Designing an antibody against an electron transfer flavoprotein domain

The surface we are covering lies on a Micrococcales protein containing an electron transfer flavoprotein alpha subunit C-terminal domain. On one side, helices present arginines among acidic residues; on the other sit two prolines, an alanine and a histidine. All the structures and binding outcomes here come from computation, and none has been measured.

Here is the target: MLERVPHASDGRPSLADATIVVAGGRGLEGDLSPVRALADALGGAVGATRDIVEEGWIGHETMVGQTGTMIAPRLYVGAGISGAPHHRLGMQAAEVIVAINLDADAPIMEIADVAIVGDAAAVLTQVVDALAARRAH

And here is our starting antibody Fv: VH: QVQLQQPGTELVKPGASVKLSCKASGYTFTSYRMHWVKQRPGQGLEWIGHIDPKEDKTNYNEKFKRMATLTVDKSSSTAYMQLSSLTSEDSAVYYCARESHISSRILAYWGQGTSVTVSS VL: EIQMTQTTSSLSASLGDRVTISCRASQDVYEELNWYQQKPDGTVKLLIYYANRLRSGVPSRFSGSGSGTDYSLTISNLEQEDIATYFCQQSDELPLTFGGGTKLEIK

A model of the two together, with the target as the first chain:
């Protein structure tokens, strides 16, 4: 009997089952392409905050949190996410939490194993470029 | 130095409409939602709705959906709320408020409010 | 929709006092609870967000606490400038809703 690997409609791993989740929030200002690029580079799923799902930037199936999908990946990368209580409840069980935000005092930074203060899109792009360079070896 | 500038007063006849303005400065206007809040004299605050100026996307409290219309003018960084078919129960102070960078549901910056009086 | 109740509509206290203003939600709001100060001239500002997080630039004598349905704003060492009406607001679900307010006066 073959086990089917759950996939989202975008061909990525299912959010609920993913070992790597790259999530975007309002700090990406409607452009999720850096989030999608890093998720693809890592073989992960794309996650999102309530705010950007409600804005219609991305589908509800990507929403992380109490009113969405509860996740426990090995790696969670949150970009432009401040960390509302609902969202933190949904992802705080991740083994490694990386948070990228312009606001050093954002609530999600308190639970991050690695906190990066910076522009989320710029940092994500740099990470994608660095991964590409490492793989060229 | 975020500022939201509202006119101080508006006088309106019953049954008429009024268009309230909220001129924003000190930030990138299209990056944050604008909210509107009603306060009747001596009473609490009621959320009317919000608009995303980048996409002109609105969300209304059902109580106000038939009488309030939220719009923006990006070129002047101004949010508007039109109130129609006014009655004396619509006499109130109306605030605009910009969302927090933390959450679209937290109102971090407020205008001084426009006092609307509907004379009967 | 979620009803927010501030049962104390008016509160009198002396300079230097510690005061606590209560707010109750009709259902669990999961610490999506914010506090606003409205001065007598109508000026409104955010003080506390997510139940207990102090907004940058707000004096540390303000603090928030609570969970579930019951929340509090505490002002330690009351000052003259704290004369205002205080509103709680839930941000858990739309429509956003506010408490009825607590007017703080100095004896």
């Amino acid at each position: 009997m073959l086990e089917r690997v759950p996939h989202a409609s975008d061909g990525r791993p299912s959010l609920a089952d993913a070992t790597i989740v790259v999530a975007g929030g309002r700090g990406l200002e409607g452009d999720l392409s850096p989030v999608r690029a890093l998720a693809d580079a890592l073989g992960g799923a794309v996650g999102a905050t309530r705010d950007i799902v409600e804005e219609g930037w991305i589908g509800h199936e990507t929403m992380v949190g109490q009113t969405g999908t509860m996740i426990a990946p090995r790696l969670y990368v949150g970009a432009g996410i401040s960390g509302a209580p609902h969202h933190r409840l949904g992802m705080q069980a991740a083994e490694v939490i990386v948070a990228i935000n312009l606001d050093a005092d954002a609530p999600i930074m308190e639970i991050a194993d690695v906190a990066i203060v910076g522009d989320a899109a710029a940092v994500l792009t740099q990470v994608v470029d660095a991964l590409a360079a490492r793989r060229a070896h | 130095q975020v500022q939201l500038q509202q006119p101080g007063t508006e006088l309106v006849k019953p049954g008429a409409s009024v268009k309230l303005s909220c001129k924003a400065s000190g930030y990138t206007f299209t990056s944050y939602r604008m909210h509107w809040v009603k306060q009747r004299p001596g009473q609490g605050l009621e959320w009317i709705g919000h608009i995303d100026p980048k996409e002109d996307k609105t969300n209304y409290n059902e109580k106000f959906k038939r009488m309030a219309t939220l719009t923006v003018d990006k070129s002047s960084s101004t949010a508007y709320m039109q109130l129609s078919s006014l009655t004396s129960e619509d006499s109130a102070v109306y605030y605009c408020a910009r969302e927090s960078h933390i959450s679209s549901r937290i109102l971090a910056y407020w205008g001084q409010g426009t006092s609307v009086t509907v004379s009967s | 929709e979620i009803q927010m109740t501030q049962t104390t509509s008016s509160l009198s206290a002396s300079l230097g006092d510690r005061v606590t203003i209560s707010c109750r939600a009709s259902q669990d709001v999961y610490e999506e609870l914010n506090w606003y100060q409205q001065k007598p001239d109508g000026t409104v500002k955010l003080l506390i967000y997510y139940a207990n997080r102090l907004r940058s630039g707000v004096p540390s004598r303000f603090s928030g606490s609570g969970s579930g349905t019951d929340y509090s704003l505490t002002i330690s060492n009351l000052e003259q400038e704290d004369i205002a009406t205080y509103f709680c607001q839930q941000s858990d679900e739309l429509p956003l809703t506010f408490g009825g307010g607590t007017k703080l006066e100095i004896k």

HC and LC mark the binder's heavy and light chains, each numbered sequentially. Every variant is built on the best design so far, which we call the template.

1. We mutate LC arginine 53 to tyrosine, in CDR-L2. Versus the template, this variant is predicted to be the stronger binder. The arginine forms a salt bridge with target Glu110 but sits near the like charge of target Arg88. Tyrosine still rests on target Pro107, and both packs against and hydrogen-bonds to Glu110, while LC Tyr49 also settles onto Pro107. Less repulsion and more packing plausibly explain the gain, and we keep the mutation.

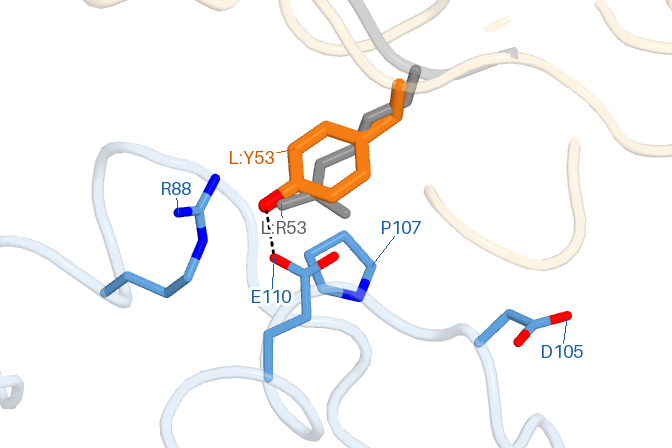
LC arginine 53 to tyrosine, with the old side chain gray, the new one orange, and target residues including Arg88, Pro107 and Glu110 blue. The close-ups each come from a single predicted structure, whose polar contacts are dashed; the description keeps to bonds found in a majority of the models.

2. We combine HC serine 100 to arginine, LC tyrosine 30 to serine and LC serine 91 to alanine. In the complex, this is predicted to be a strongly affinity-reducing change. HC position 100 loses its backbone hydrogen bond to target Arg26, and neighboring HC Glu99 loses its salt bridge there. LC Ser30 trades packing on target Gln66 and His86 for a hydrogen bond to Gln66. New salt bridges from CDR-H2 apparently cannot compensate.

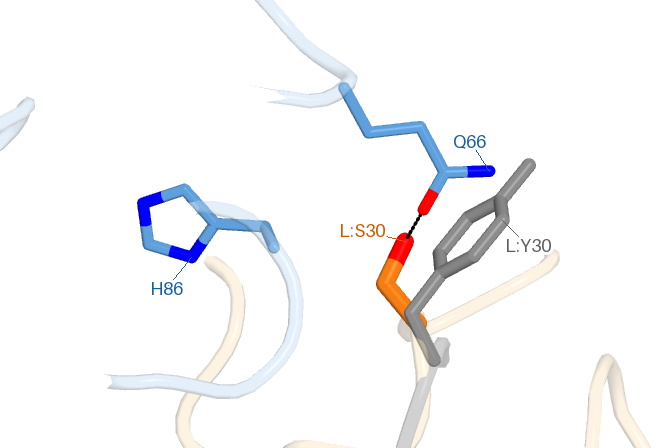
LC tyrosine 30 to serine, beside target Gln66 and His86.

3. For HC serine 104 to proline, in CDR-H3, predicted affinity is essentially unaltered. Serine hydrogen-bonds to target Asp51 through both backbone and side chain, whereas proline leans against target Arg26 and Asp51. Packing may offset the missing bonds. The template stays.

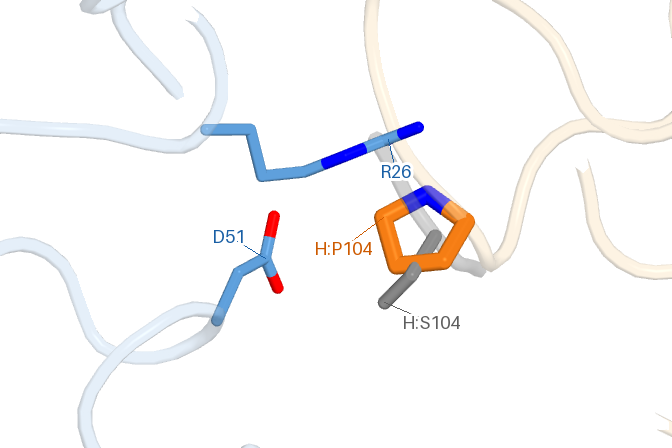
HC serine 104 to proline, with target Arg26 and Asp51.

4. We pair HC tyrosine 32 to phenylalanine with HC serine 103 to glutamine. As a variant of the template, this is expected to be a weaker binder. Both positions only graze the target before and after, although glutamine extends toward target Arg50 and Ala84. The contacts do not explain the loss.

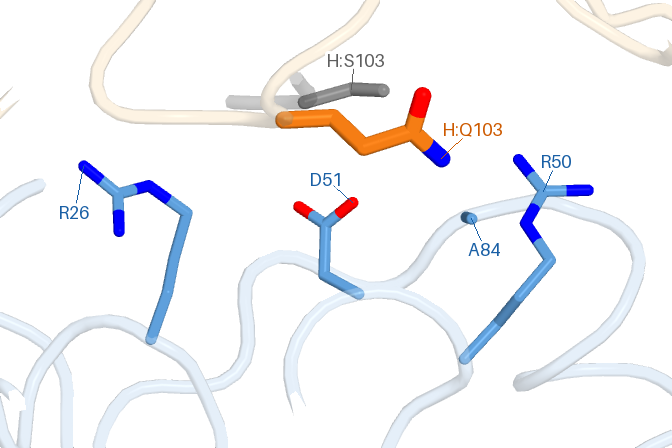
HC serine 103 to glutamine, among target Arg26, Arg50, Asp51 and Ala84.

5. The computed outcome for HC arginine 33 to lysine with LC serine 91 to phenylalanine, against the template, is a large loss. Lysine preserves the salt bridge to target Glu55, and phenylalanine, like serine, only brushes target Arg50. Elsewhere, HC Lys57 and HC Ser104 lose backbone hydrogen bonds with target Glu54 and Asp51. Perhaps the bulky ring disturbs nearby loops, but we cannot separate the mutations.

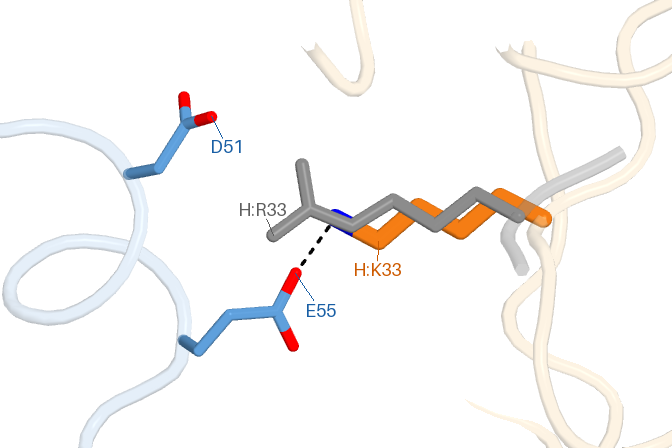
HC arginine 33 to lysine, near target Asp51 and Glu55.

6. Now take HC aspartate 52 to asparagine with LC tyrosine 30 to isoleucine. Versus the template, this variant is predicted to be the stronger binder. The aspartate, in CDR-H2, faces another negative charge, target Glu55; the neutral amide hydrogen-bonds to it and packs against it. Isoleucine keeps contact with target His86 but leaves Gln66. Relief of repulsion is a reasonable explanation, though neither mutation is tested alone. Both carry forward.

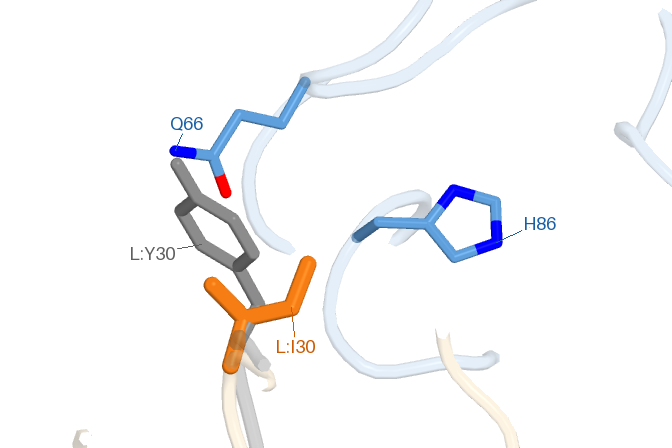
LC tyrosine 30 to isoleucine, beside target Gln66 and His86.

7. We mutate HC lysine 57 to valine, LC glutamate 32 to asparagine and LC tyrosine 49 to asparagine. For the modelled complex, the change is sharply affinity-reducing. Valine cannot replace lysine's hydrogen bonds to the backbone of target Glu54 and Glu55. LC Asn32 gives up the salt bridge to target Arg50, and LC Asn49, in the framework, no longer reaches target Pro107. Any of these may contribute.

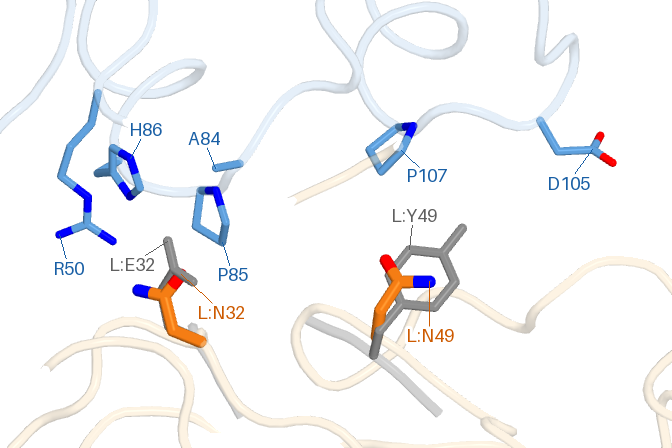
LC glutamate 32 and tyrosine 49, each to asparagine, with target Arg50, Pro85, His86 and Pro107.

8. For HC arginine 105 to glycine, LC tyrosine 50 to glutamate and LC aspartate 92 to leucine, predicted affinity is severely compromised. In the template, these residues respectively pair with target Glu54, cover target Ala84, Pro85 and Pro107, and offer a backbone hydrogen bond to target Arg50. The variant cannot be placed reliably on the target, so we can only suspect that those interactions are missed.

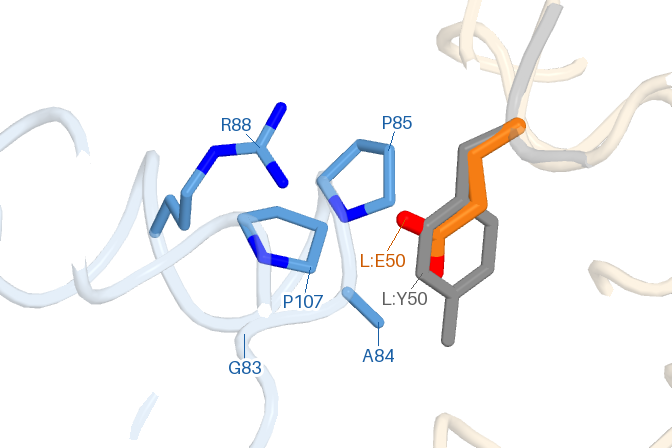
LC tyrosine 50 to glutamate, with target Ala84, Pro85 and Pro107.

9. We try HC isoleucine 102 to tyrosine, HC arginine 105 to tryptophan and LC isoleucine 30 to serine. This variant is expected to be a far weaker binder than the template. Tyrosine still sits on target Ser82. Tryptophan lies against target Arg50 and Glu54 but cannot form arginine's salt bridge, and serine loses the packing on target His86. Added rings seemingly do not repay those losses.

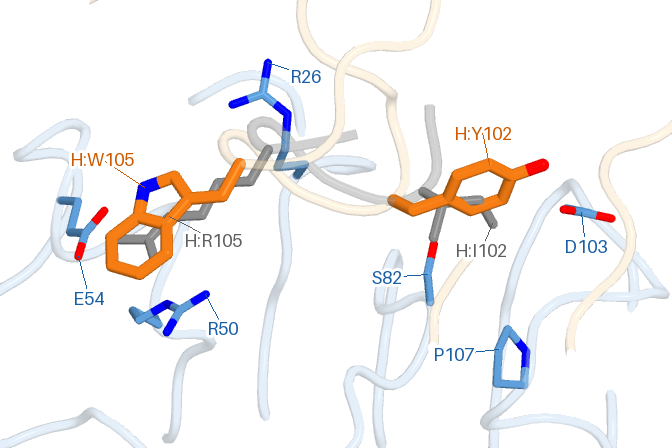
HC isoleucine 102 to tyrosine and arginine 105 to tryptophan, with target Arg50, Glu54 and Ser82.

10. With HC serine 100 to asparagine, LC glutamate 31 to glutamine and LC glutamate 32 to phenylalanine, the computed outcome against the template is a large loss. The first two keep their contacts. Phenylalanine spreads over target Ala84, Pro85 and His86 but drops the salt bridge to target Arg50, which also loses contacts with HC Arg105 and LC Ser91. That wider loosening around Arg50 may be the cost.

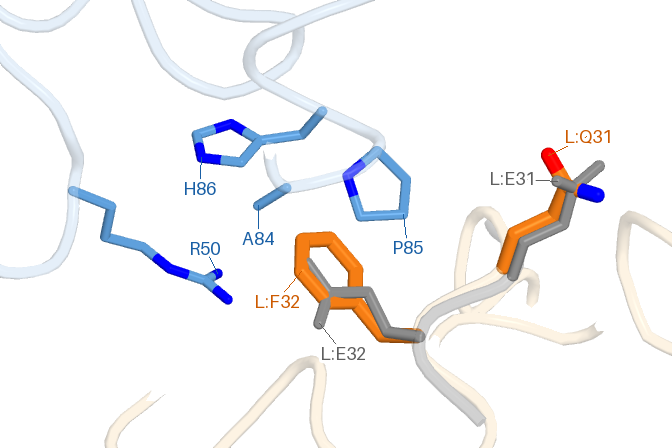
LC glutamate 31 to glutamine and glutamate 32 to phenylalanine, with target Arg50, Pro85 and His86.

11. Consider HC arginine 33 to aspartate, LC glutamate 32 to leucine and LC tyrosine 53 to phenylalanine. Versus the template, this is expected to be about as good a binder. Salt bridges to target Glu55 and Arg50 disappear, as does the hydrogen bond to target Glu110. However, leucine meets target His86, phenylalanine adds packing on target Arg88, and LC Asp92 takes over the pairing with Arg50, which may balance things. We keep the template.

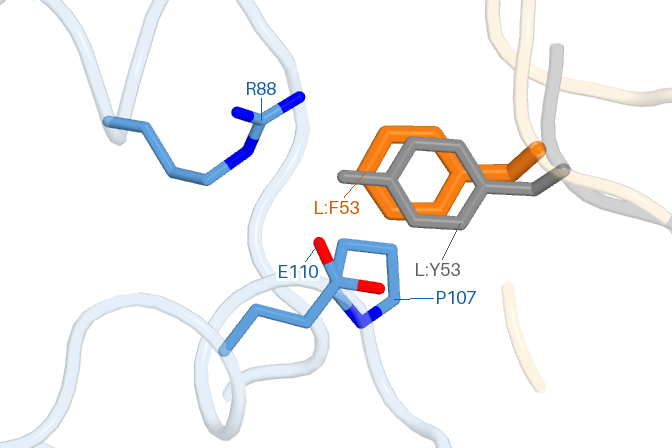
LC tyrosine 53 to phenylalanine, with target Arg88, Pro107 and Glu110.

12. We combine HC arginine 33 to histidine, HC glutamate 99 to aspartate and HC serine 104 to phenylalanine. In the complex, this is predicted to be affinity-enhancing. Histidine replaces the salt bridge to target Glu55 with a hydrogen bond and packing, while the shorter acid still pairs with target Arg26. Phenylalanine retains the backbone hydrogen bond to target Asp51 and lies across Arg26, Asp51 and Glu55. Charged side chains have hydrocarbon stems that a ring can cover, which may help, but the credit belongs to the set. All three enter the template.

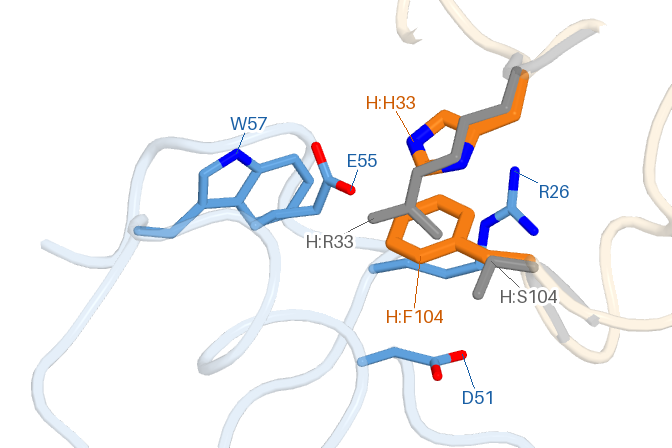
HC serine 104 to phenylalanine and arginine 33 to histidine, with target Arg26, Asp51 and Glu55.

13. For HC phenylalanine 104 to tyrosine, modelled affinity is about unaltered. The ring covers the same target residues, although the backbone hydrogen bond to target Asp51 goes. The hydroxyl seems to offer no net benefit, so phenylalanine stays.

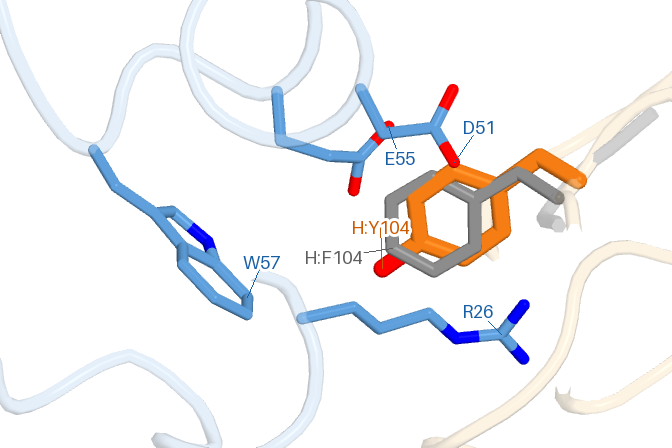
HC phenylalanine 104 to tyrosine, with target Arg26, Asp51, Glu55 and Trp57.

14. We mutate HC asparagine 52 to isoleucine, HC serine 100 to glutamate and LC tyrosine 50 to glutamine. Compared with the template, the predicted outcome is a large loss. Isoleucine cannot keep the hydrogen bond to target Glu55, though glutamate preserves the backbone bond to target Arg26. Glutamine holds target Pro85 but releases Ala84 and Pro107, and LC Tyr49 also leaves Pro107. Both the polar and the packing losses could matter.

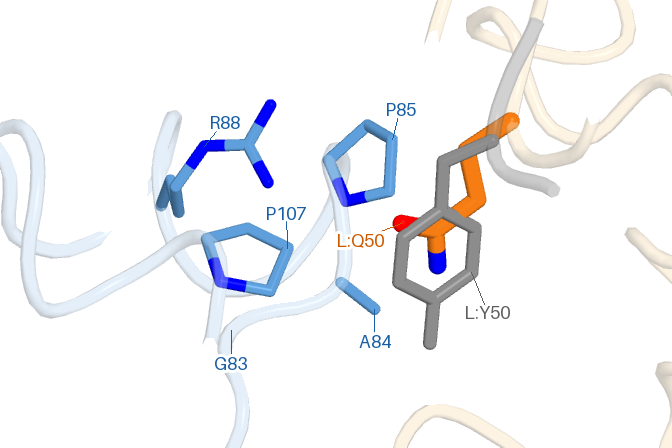
LC tyrosine 50 to glutamine, with target Ala84, Pro85 and Pro107.

Our best design is therefore variant 12, predicted to bind far better than the start, with a confidently modelled interface. It carries HC His33, Asn52, Asp99 and Phe104, and LC Ile30 and Tyr53.

Here is its sequence: VH: QVQLQQPGTELVKPGASVKLSCKASGYTFTSYHMHWVKQRPGQGLEWIGHINPKEDKTNYNEKFKRMATLTVDKSSSTAYMQLSSLTSEDSAVYYCARDSHISFRILAYWGQGTSVTVSS VL: EIQMTQTTSSLSASLGDRVTISCRASQDVIEELNWYQQKPDGTVKLLIYYANYLRSGVPSRFSGSGSGTDYSLTISNLEQEDIATYFCQQSDELPLTFGGGTKLEIK

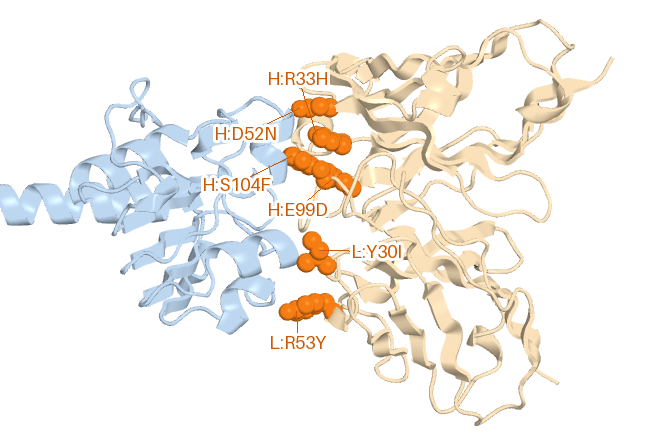
The final complex, with the target pale blue, the binder pale orange, and side chains that differ from the start as orange spheres.

So what does this target want? Over its Ala84, Pro85 and Pro107, the predictions favor aromatic rings at LC positions 49, 50 and 53, with tyrosine over arginine at 53 the only gain traced to a single mutation. Against target His86, they favor a sizeable hydrophobic side chain at LC position 30.

On the charged side, they favor an acid at HC position 99 for target Arg26, an acid at LC position 32 or 92 for target Arg50, and HC Arg105 and Lys57 for the side chain and backbone of target Glu54. Around target Glu55, the best design uses hydrogen-bonding side chains at HC positions 33 and 52 and a ring at HC position 104.

The predictions argue against an acid at HC position 52, serine at LC position 30, stripping the rings from the proline patch, and leaving target Arg50 or Glu54 without a charged partner. Those lessons come from combined mutations, so we hold each of them loosely.